A nanobody against a Reinekea phosphatase

The target is a TIGR01244 family phosphatase from Reinekea, possibly a single domain of it: MSWTQIADNYFVSPQITLADVEEASRQGFDTIICNRPDAEDPGQPTFEEISAAATRAGMACIHIPMVNINISSAQVEALKPIVAEDKKVLAYCRSGRRSAVLFEATTQG

The starting nanobody is: QVQLQESGGGLEQPGGSLRLSCATSGVFIRILMSGWYRQAPGKQRELVATFLSRTVPEYADFVEGRFTISRDNAKNTVYLQMNGLRPEDTAVYYCHAVARPRGKVEVDEYWGQGTQVTVSS

A model of the two together, with the target as the first chain:
């Protein structure tokens, strides 16, 4: 497992599996953030599938889709309240890089 | 107005070393992510190394500990130290940054023009 920690309670990852959602619950994560639009790649789990697994595992699951690494103000505003709660977060996209830059954009300034 | 300037490419022997530099110019910008991609002929552009945050690097698996990314924030410069070069490292290397330019709320990505690295066989 190599979820990359980029802040005290914020981790980024490539696409996660349903098994990863259960593992995140076991590791005490509170929130899954999906930064990946549905249907980017064949066989990609949908946000709905990941969200259902997160709910069964007792975690919140939030969709802030990013079609590319450019960041809009709306995406920043959607992430702000989640970061403000300082809960343990696992955010993902295809590679984790969109997730990382959204966090940096939201907290660095 | 944001510009990325690569330097340090060239021809090397297998096992040799090169140090790539990428200076970012532009008035009052905030760099959120910066790093290096490469593209060999007939292949897609691929990540080599990047900073995911101010302190956390990520490397592609093929790097295998041979390359090290670093930066000098005072100079707005990111470096790639390439050791143990192999012929398959032959590619154009591109600097990449994600930054917030002065006066903007949004964050955009920027690319350099690339620098050629050639490793002979």
């Amino acid at each position: 497992m190599s979820w990359t920690q980029i802040a005290d309670n914020y981790f980024v990852s490539p696409q996660i599996t349903l098994a990863d959602v259960e593992e995140a619950s076991r590791q005490g994560f509170d929130t899954i953030i999906c930064n990946r639009p549905d249907a980017e790649d064949p066989g990609q789990p949908t946000f709905e599938e990941i969200s259902a697994a997160a709910t069964r595992a007792g975690m919140a699951c939030i969709h802030i889709p990013m079609v590319n690494i450019n960041i809009s103000s709306a995406q920043v505003e959607a992430l702000k309240p989640i970061v403000a709660e300082d809960k343990k977060v696992l955010a993902y996209c295809r590679s984790g890089r969109r997730s990382a830059v959204l966090f940096e954009a939201t907290t660095q300034g | 107005q944001v510009q990325l300037q690569e330097s340090g490419g060239g021809l090397e022997q297998p096992g040799g070393s090169l140090r790539l530099s990428c200076a970012t110019s532009g008035v009052f910008i905030r760099i959120l992510m910066s790093g290096w991609y490469r593209q060999a002929p007939g292949k897609q552009r691929e990540l080599v190394a990047t900073f995911l945050s101010r302190t956390v690097p990520e490397y592609a698996d093929f790097v295998e500990g041979r390359f090290t990314i670093s930066r000098d924030n005072a100079k707005n410069t990111v470096y790639l130290q390439m050791n143990g070069l192999r012929p398959e490292d032959t590619a154009v290397y591109y600097c990449h940054a994600v930054a917030r330019p002065r006066g903007k709320v949004e964050v955009d990505e920027y690319w350099g023009q690339g620098t050629q690295v050639t490793v002979s066989s």

We number sequentially along each chain, without an antibody scheme. The structures and outcomes here are all computed predictions, not measured in an experiment.

The site centers on a helical stretch of the target, from Arg97 to Ala105. The nanobody's CDR1 lies against it through Leu32 and Met33, while Arg30 reaches the target's Gln108. CDR2 bridges this helix and the target strand carrying Thr4 and Ile6. CDR3 runs along the target's Ile69 to Ser73, and its Arg100 hydrogen-bonds to the backbone of the target's Ala105. Each step makes substitutions in the current lead, the best nanobody so far, and is compared with it.

Step 1. Asp108Asn and Glu109Asp, both in CDR3, leave the score essentially level, so the starting design stays. Position 108 only grazes the target's Asn70 either way. Asp109, like the glutamate, rests on the target's Ile69 and hydrogen-bonds to Asn70. That bond uses the nanobody's backbone, which may be why a shorter side chain is tolerated.

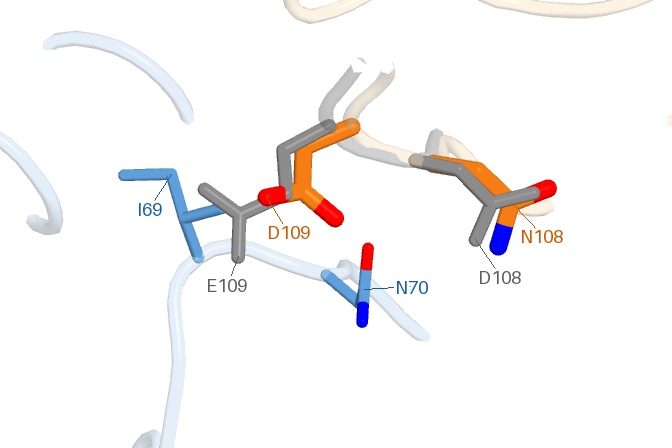
Glu109Asp and Asp108Asn beside the target's Ile69 and Asn70, with old side chains gray, new ones orange and target residues blue. These views use one predicted model apiece and draw its polar contacts as dashes; the text counts only contacts that most of the models share.

Step 2. For Ser53Thr in CDR2 and Arg100Lys in CDR3, the predicted effect is strongly negative. Thr53 keeps the serine's contact with the target's Glu104 and adds Ile6. Lys100, however, loses the hydrogen bond to the target's Ala105 and just brushes Gly109. That loss is a plausible cause, since lysine keeps the charge but lacks arginine's reach and broad donor group.

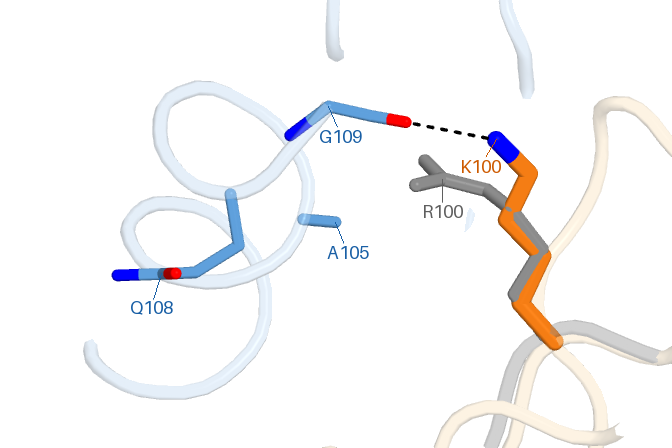
Arg100Lys with the target's Ala105, Gln108 and Gly109.

Step 3. Phe28Ala in CDR1 and Val98Ala in CDR3 are favored by the calculation, and both go into the current lead. Position 28 has no lasting target contact before or after. Val98 sat against the target's Ile69 and Val101, which alanine hardly reaches. The contacts do not explain the gain, and we cannot assign it to either substitution.

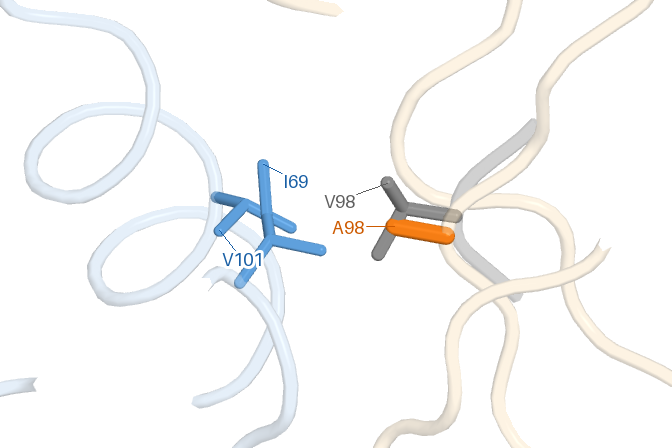
Val98Ala with the target's Ile69 and Val101.

Step 4. The CDR2 pair Ser53Gly and Arg54His scores below the current lead. His54 gains a backbone hydrogen bond to the target's Glu104, which the arginine only skimmed, but Gly53 gives up most of the serine's contact there. A more flexible loop, or less positive charge near that glutamate, could outweigh the new bond.

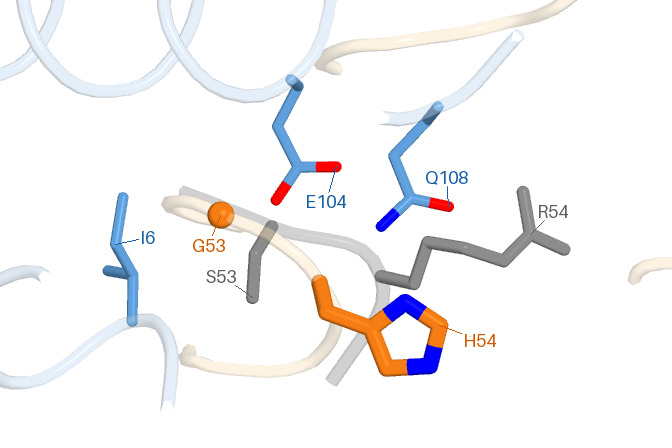
Arg54His and Ser53Gly with the target's Ile6, Glu104 and Gln108.

Step 5. Leu32Phe in CDR1, together with Glu109Asp, is heavily disfavored. Phe32 keeps the leucine's contacts with the target's Glu104 and Ala105 and adds Gln108. Asp109 holds its contacts, though the nanobody's Glu106 leaves the target's Ser72. Since Asp109 was tolerated in step 1, suspicion falls on the ring, which may be too bulky against the helix.

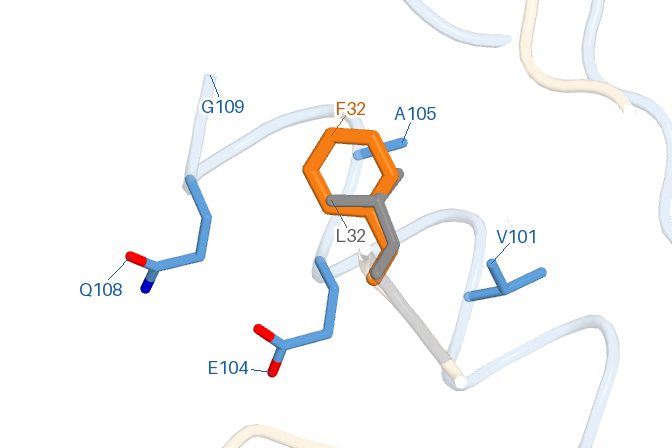
Leu32Phe with the target's Val101, Glu104, Ala105 and Gln108.

Step 6. With Arg30Tyr in CDR1 and Leu52Pro in CDR2, the design scores far below the current lead. The model cannot place it reliably, so we know only the old contacts. Arg30 hydrogen-bonded to the backbone of the target's Gln108, and Leu52 lay against the target's Arg97 and Ala100. Proline may both remove that packing and distort CDR2.

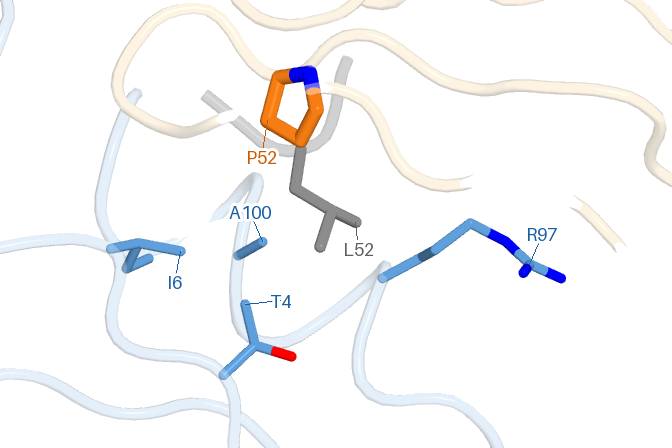
Leu52Pro, laid onto the earlier design's pose, with the target's Thr4, Ile6, Arg97 and Ala100.

Step 7. Ser53Val and the CDR3 substitution Val107Met have a large negative predicted effect. The pose is again uncertain. Ser53 touched the target's Glu104, while Val107 nestled against the target's Ile71 and paired with it backbone to backbone. Branched valine suits such an extended chain, and a long methionine might disturb it.

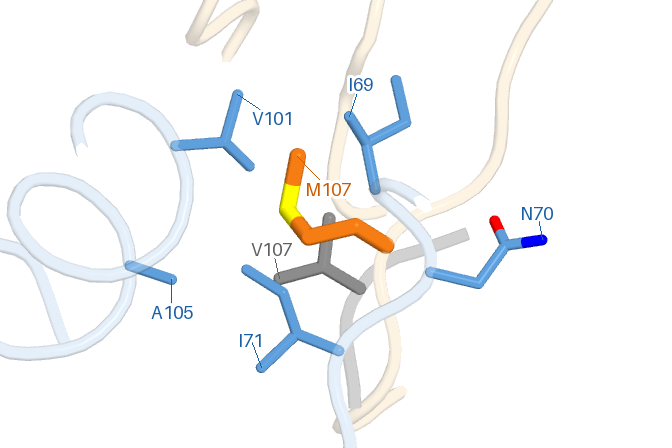
Val107Met with the target's Ile69, Asn70, Ile71 and Val101.

Step 8. The calculation strongly disfavors Arg100Ile with Asp108Thr. Isoleucine has no side-chain donor, so the hydrogen bond to the target's Ala105 disappears, along with most of the packing. Thr108 remains at the fringe of the target's Asn70. Nearby, the nanobody's Val107 gains the target's Val101 and its Val105 loses Ser73. As in step 2, position 100 is the likelier cause.

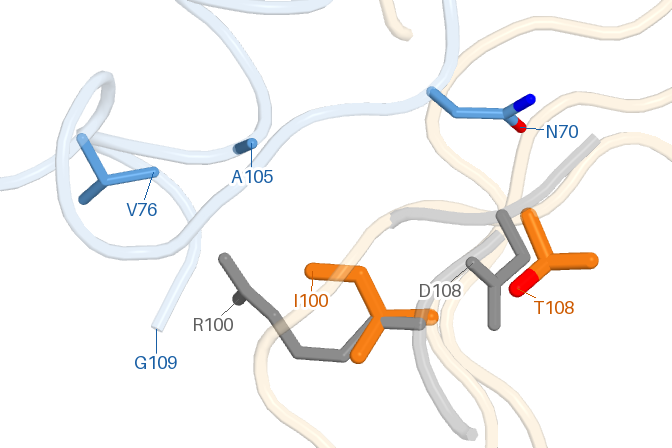
Arg100Ile and Asp108Thr with the target's Asn70, Val76 and Ala105.

Step 9. Arg100His plus Val107Thr scores below the current lead. Threonine, shaped much like valine, preserves both the packing and the backbone bond with the target's Ile71. His100 makes no persistent target contact, which suggests that a polar group helps only if it can reach the target's Ala105.

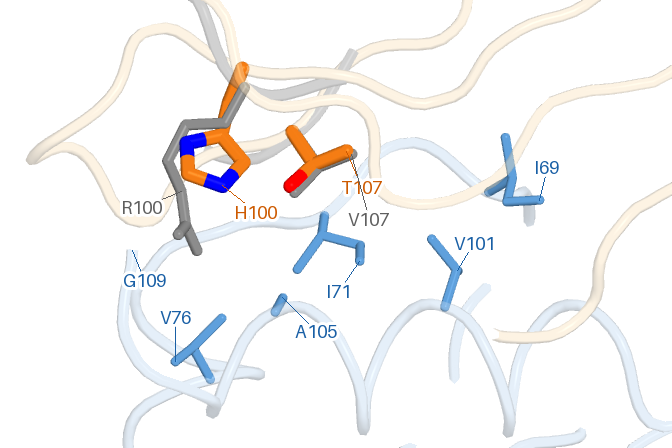
Val107Thr and Arg100His with the target's Ile71, Val101 and Ala105.

Step 10. For Ala98Gly and Asp108Leu, the predicted effect is negative. Gly98 loses the alanine's faint contact with the target's Val101, and Leu108 gets no more from the target's Asn70 than aspartate did. The nanobody's Met33 picks up the target's Ile69, while its Ser53 slips off Glu104. Glycine may loosen CDR3, or leucine may be left exposed to water.

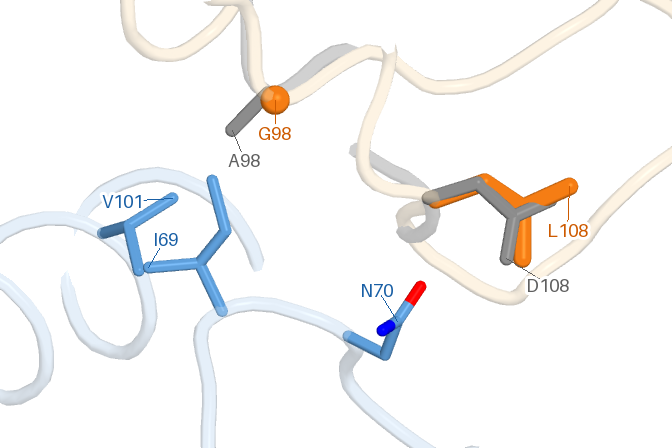
Ala98Gly and Asp108Leu with the target's Ile69, Asn70 and Val101.

Step 11. Arg100Tyr and Glu109Pro are disfavored by a wide margin, and no dependable pose emerges. Both replaced residues made hydrogen bonds, to the target's Ala105 and Asn70 respectively. Tyrosine is a poor geometric match for arginine, and proline lacks a backbone NH and restricts the chain, so either could be responsible.

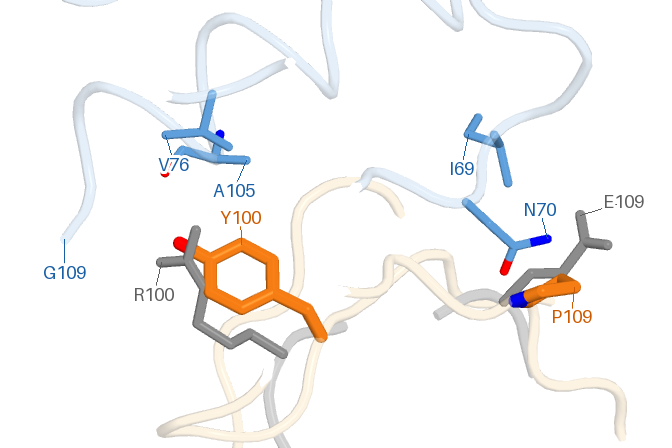
Arg100Tyr and Glu109Pro, laid onto the earlier design's pose, with the target's Ile69, Asn70 and Ala105.

Step 12. Leu32Gly with Leu52Thr scores far below the current lead, with the binding arrangement unresolved. Leu32 covered the target's Glu104 and Ala105, and Leu52 its Arg97 and Ala100. Removing one side chain and making the other smaller and polar probably strips away much of the hydrophobic contact with this helix.

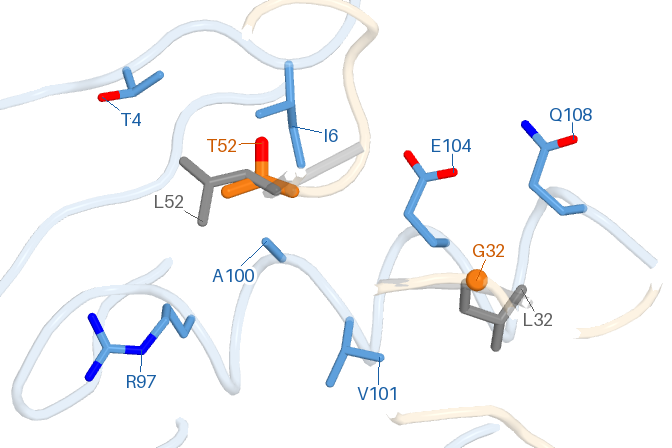
Leu52Thr and Leu32Gly, laid onto the earlier design's pose, with the target's Arg97, Ala100, Val101 and Glu104.

Step 13. His96Tyr, at the base of CDR3, and Arg100Val have a strongly negative predicted effect. There is no trustworthy pose to inspect. His96 had only a glancing contact with the target's Ile69. Valine cannot supply arginine's bond to the target's Ala105, though the larger ring at 96 may also contribute.

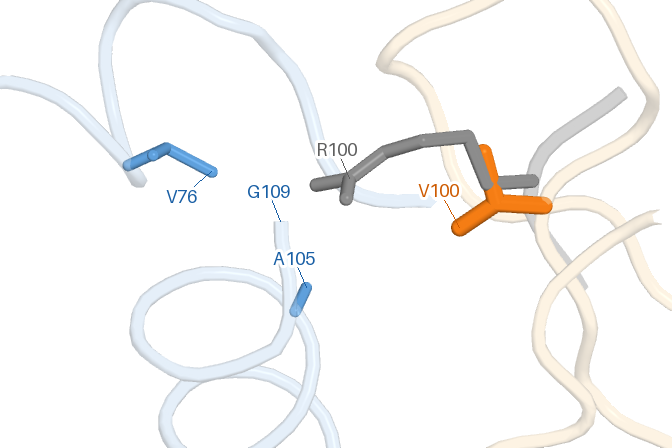
Arg100Val with the target's Val76, Ala105 and Gly109.

Step 14. Pro101Ala in CDR3, paired with Asp108Asn, scores above the current lead, and both are carried forward. Position 101 stays clear of steady target contact, and Asn108 still only grazes the target's Asn70, so the contacts offer no explanation. Asn108 brought no gain with a different partner in step 1. Releasing the proline may let the loop settle, but neither substitution was tested alone.

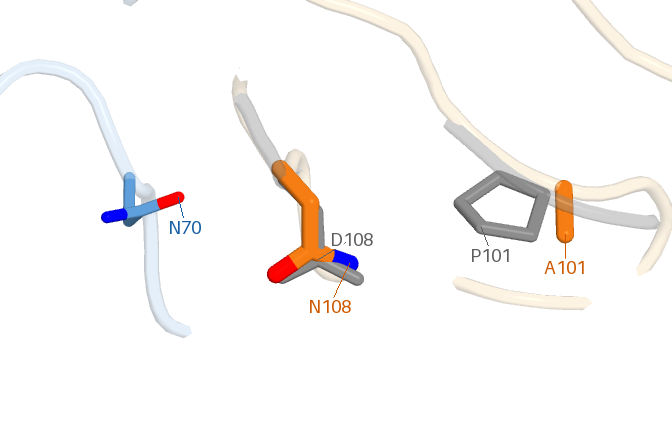
Asp108Asn and Pro101Ala with the target's Asn70.

Step 15. The calculation disfavors Ser53Thr combined with Val105Pro in CDR3. In the current lead, Ser53 touches the target's Ile6, and threonine adds Glu104. Meanwhile, neighboring Leu52 loses the target's Thr4, and Pro105 keeps the valine's contact with the target's Ser73 but not Val76. The extra methyl at 53 may nudge CDR2 out of place.

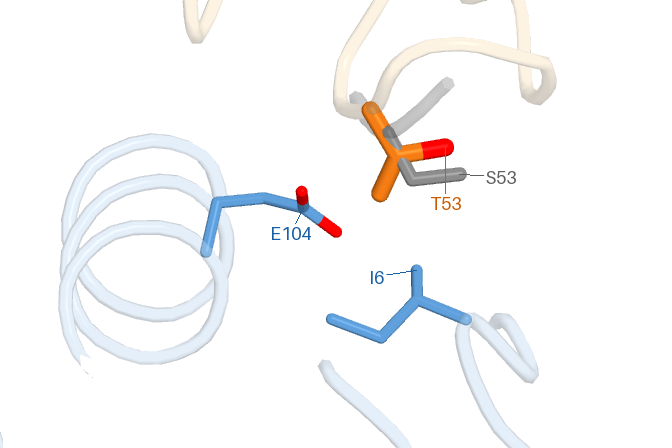
Ser53Thr with the target's Ile6 and Glu104.

Step 16. Arg100Gln with Val105Pro has a roughly neutral predicted effect, and the current lead stands. Gln100 retains both the packing and the hydrogen bond at the target's Ala105, suggesting that a well-placed donor matters more than charge. Pro105 this time reaches both Ser73 and Val76 on the target. Its tolerance here points tentatively to Thr53 as the trouble in step 15.

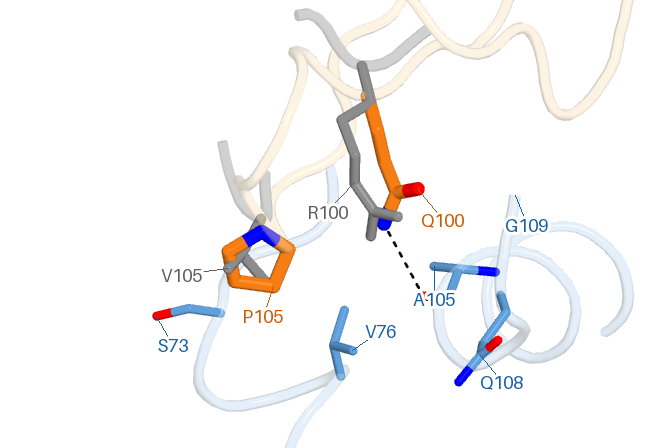
Val105Pro and Arg100Gln with the target's Ser73, Val76 and Ala105.

Step 17. Arg30Ser and Leu52Ile score far below the current lead. Ser30 hydrogen-bonds to the target's Gln108, which Arg30 by now hardly touches. Ile52 keeps the target's Arg97 and Ala100 but loses Thr4. Leucine's shape may fit better between strand and helix, although the lost arginine could also matter.

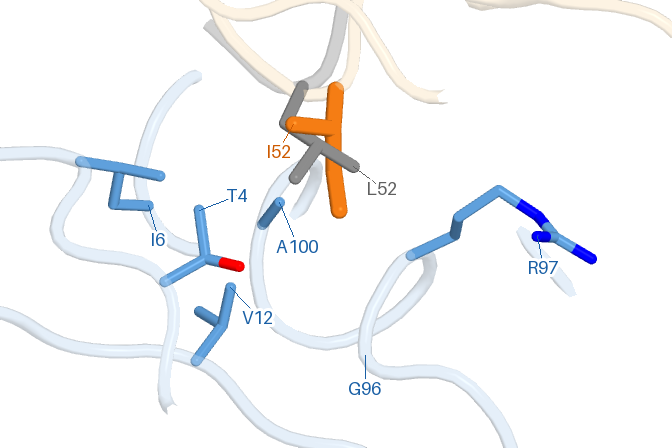
Leu52Ile with the target's Thr4, Ile6, Arg97 and Ala100.

The best design is the one from step 14, carrying Phe28Ala, Val98Ala, Pro101Ala and Asp108Asn: QVQLQESGGGLEQPGGSLRLSCATSGVAIRILMSGWYRQAPGKQRELVATFLSRTVPEYADFVEGRFTISRDNAKNTVYLQMNGLRPEDTAVYYCHAAARARGKVEVNEYWGQGTQVTVSS

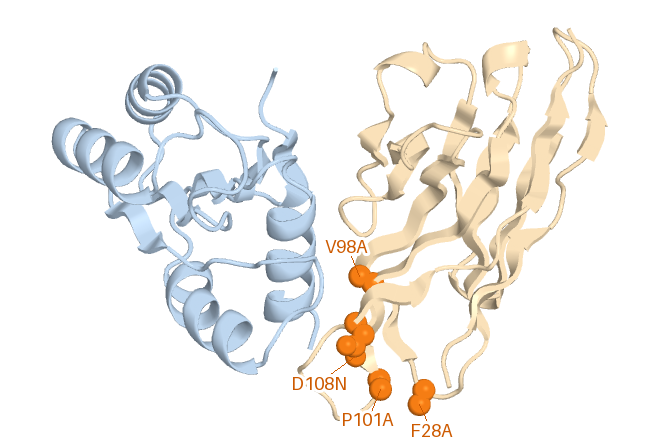
The final complex, with the target pale blue, the nanobody pale orange and side chains that differ from the start as orange spheres.

It scores far above the start, and its predicted interface is confident. In that model the target's Arg97 is well surrounded, with a hydrogen bond from the nanobody's Tyr37, a salt bridge from Glu58, and packing from Met33, Leu47 and Leu52.

So what does this target want? Remembering that every substitution came with a partner, the predictions favor leucine at nanobody positions 32 and 52 against the helix, and a small serine at 53. They favor a long hydrogen-bond donor at 100, arginine or glutamine, that reaches the backbone of the target's Ala105. They favor keeping the backbone bonds from 107 and 109 to the target's Ile71 and Asn70, with a compact, branched residue at 107. The computed gains come at the margins, with alanine at 28, 98 and 101 and asparagine at 108. The predictions argue against reshaping either leucine, placing glycine or proline at the main contacts of CDR1 and CDR2, and using anything at 100 that gives up its hydrogen bond.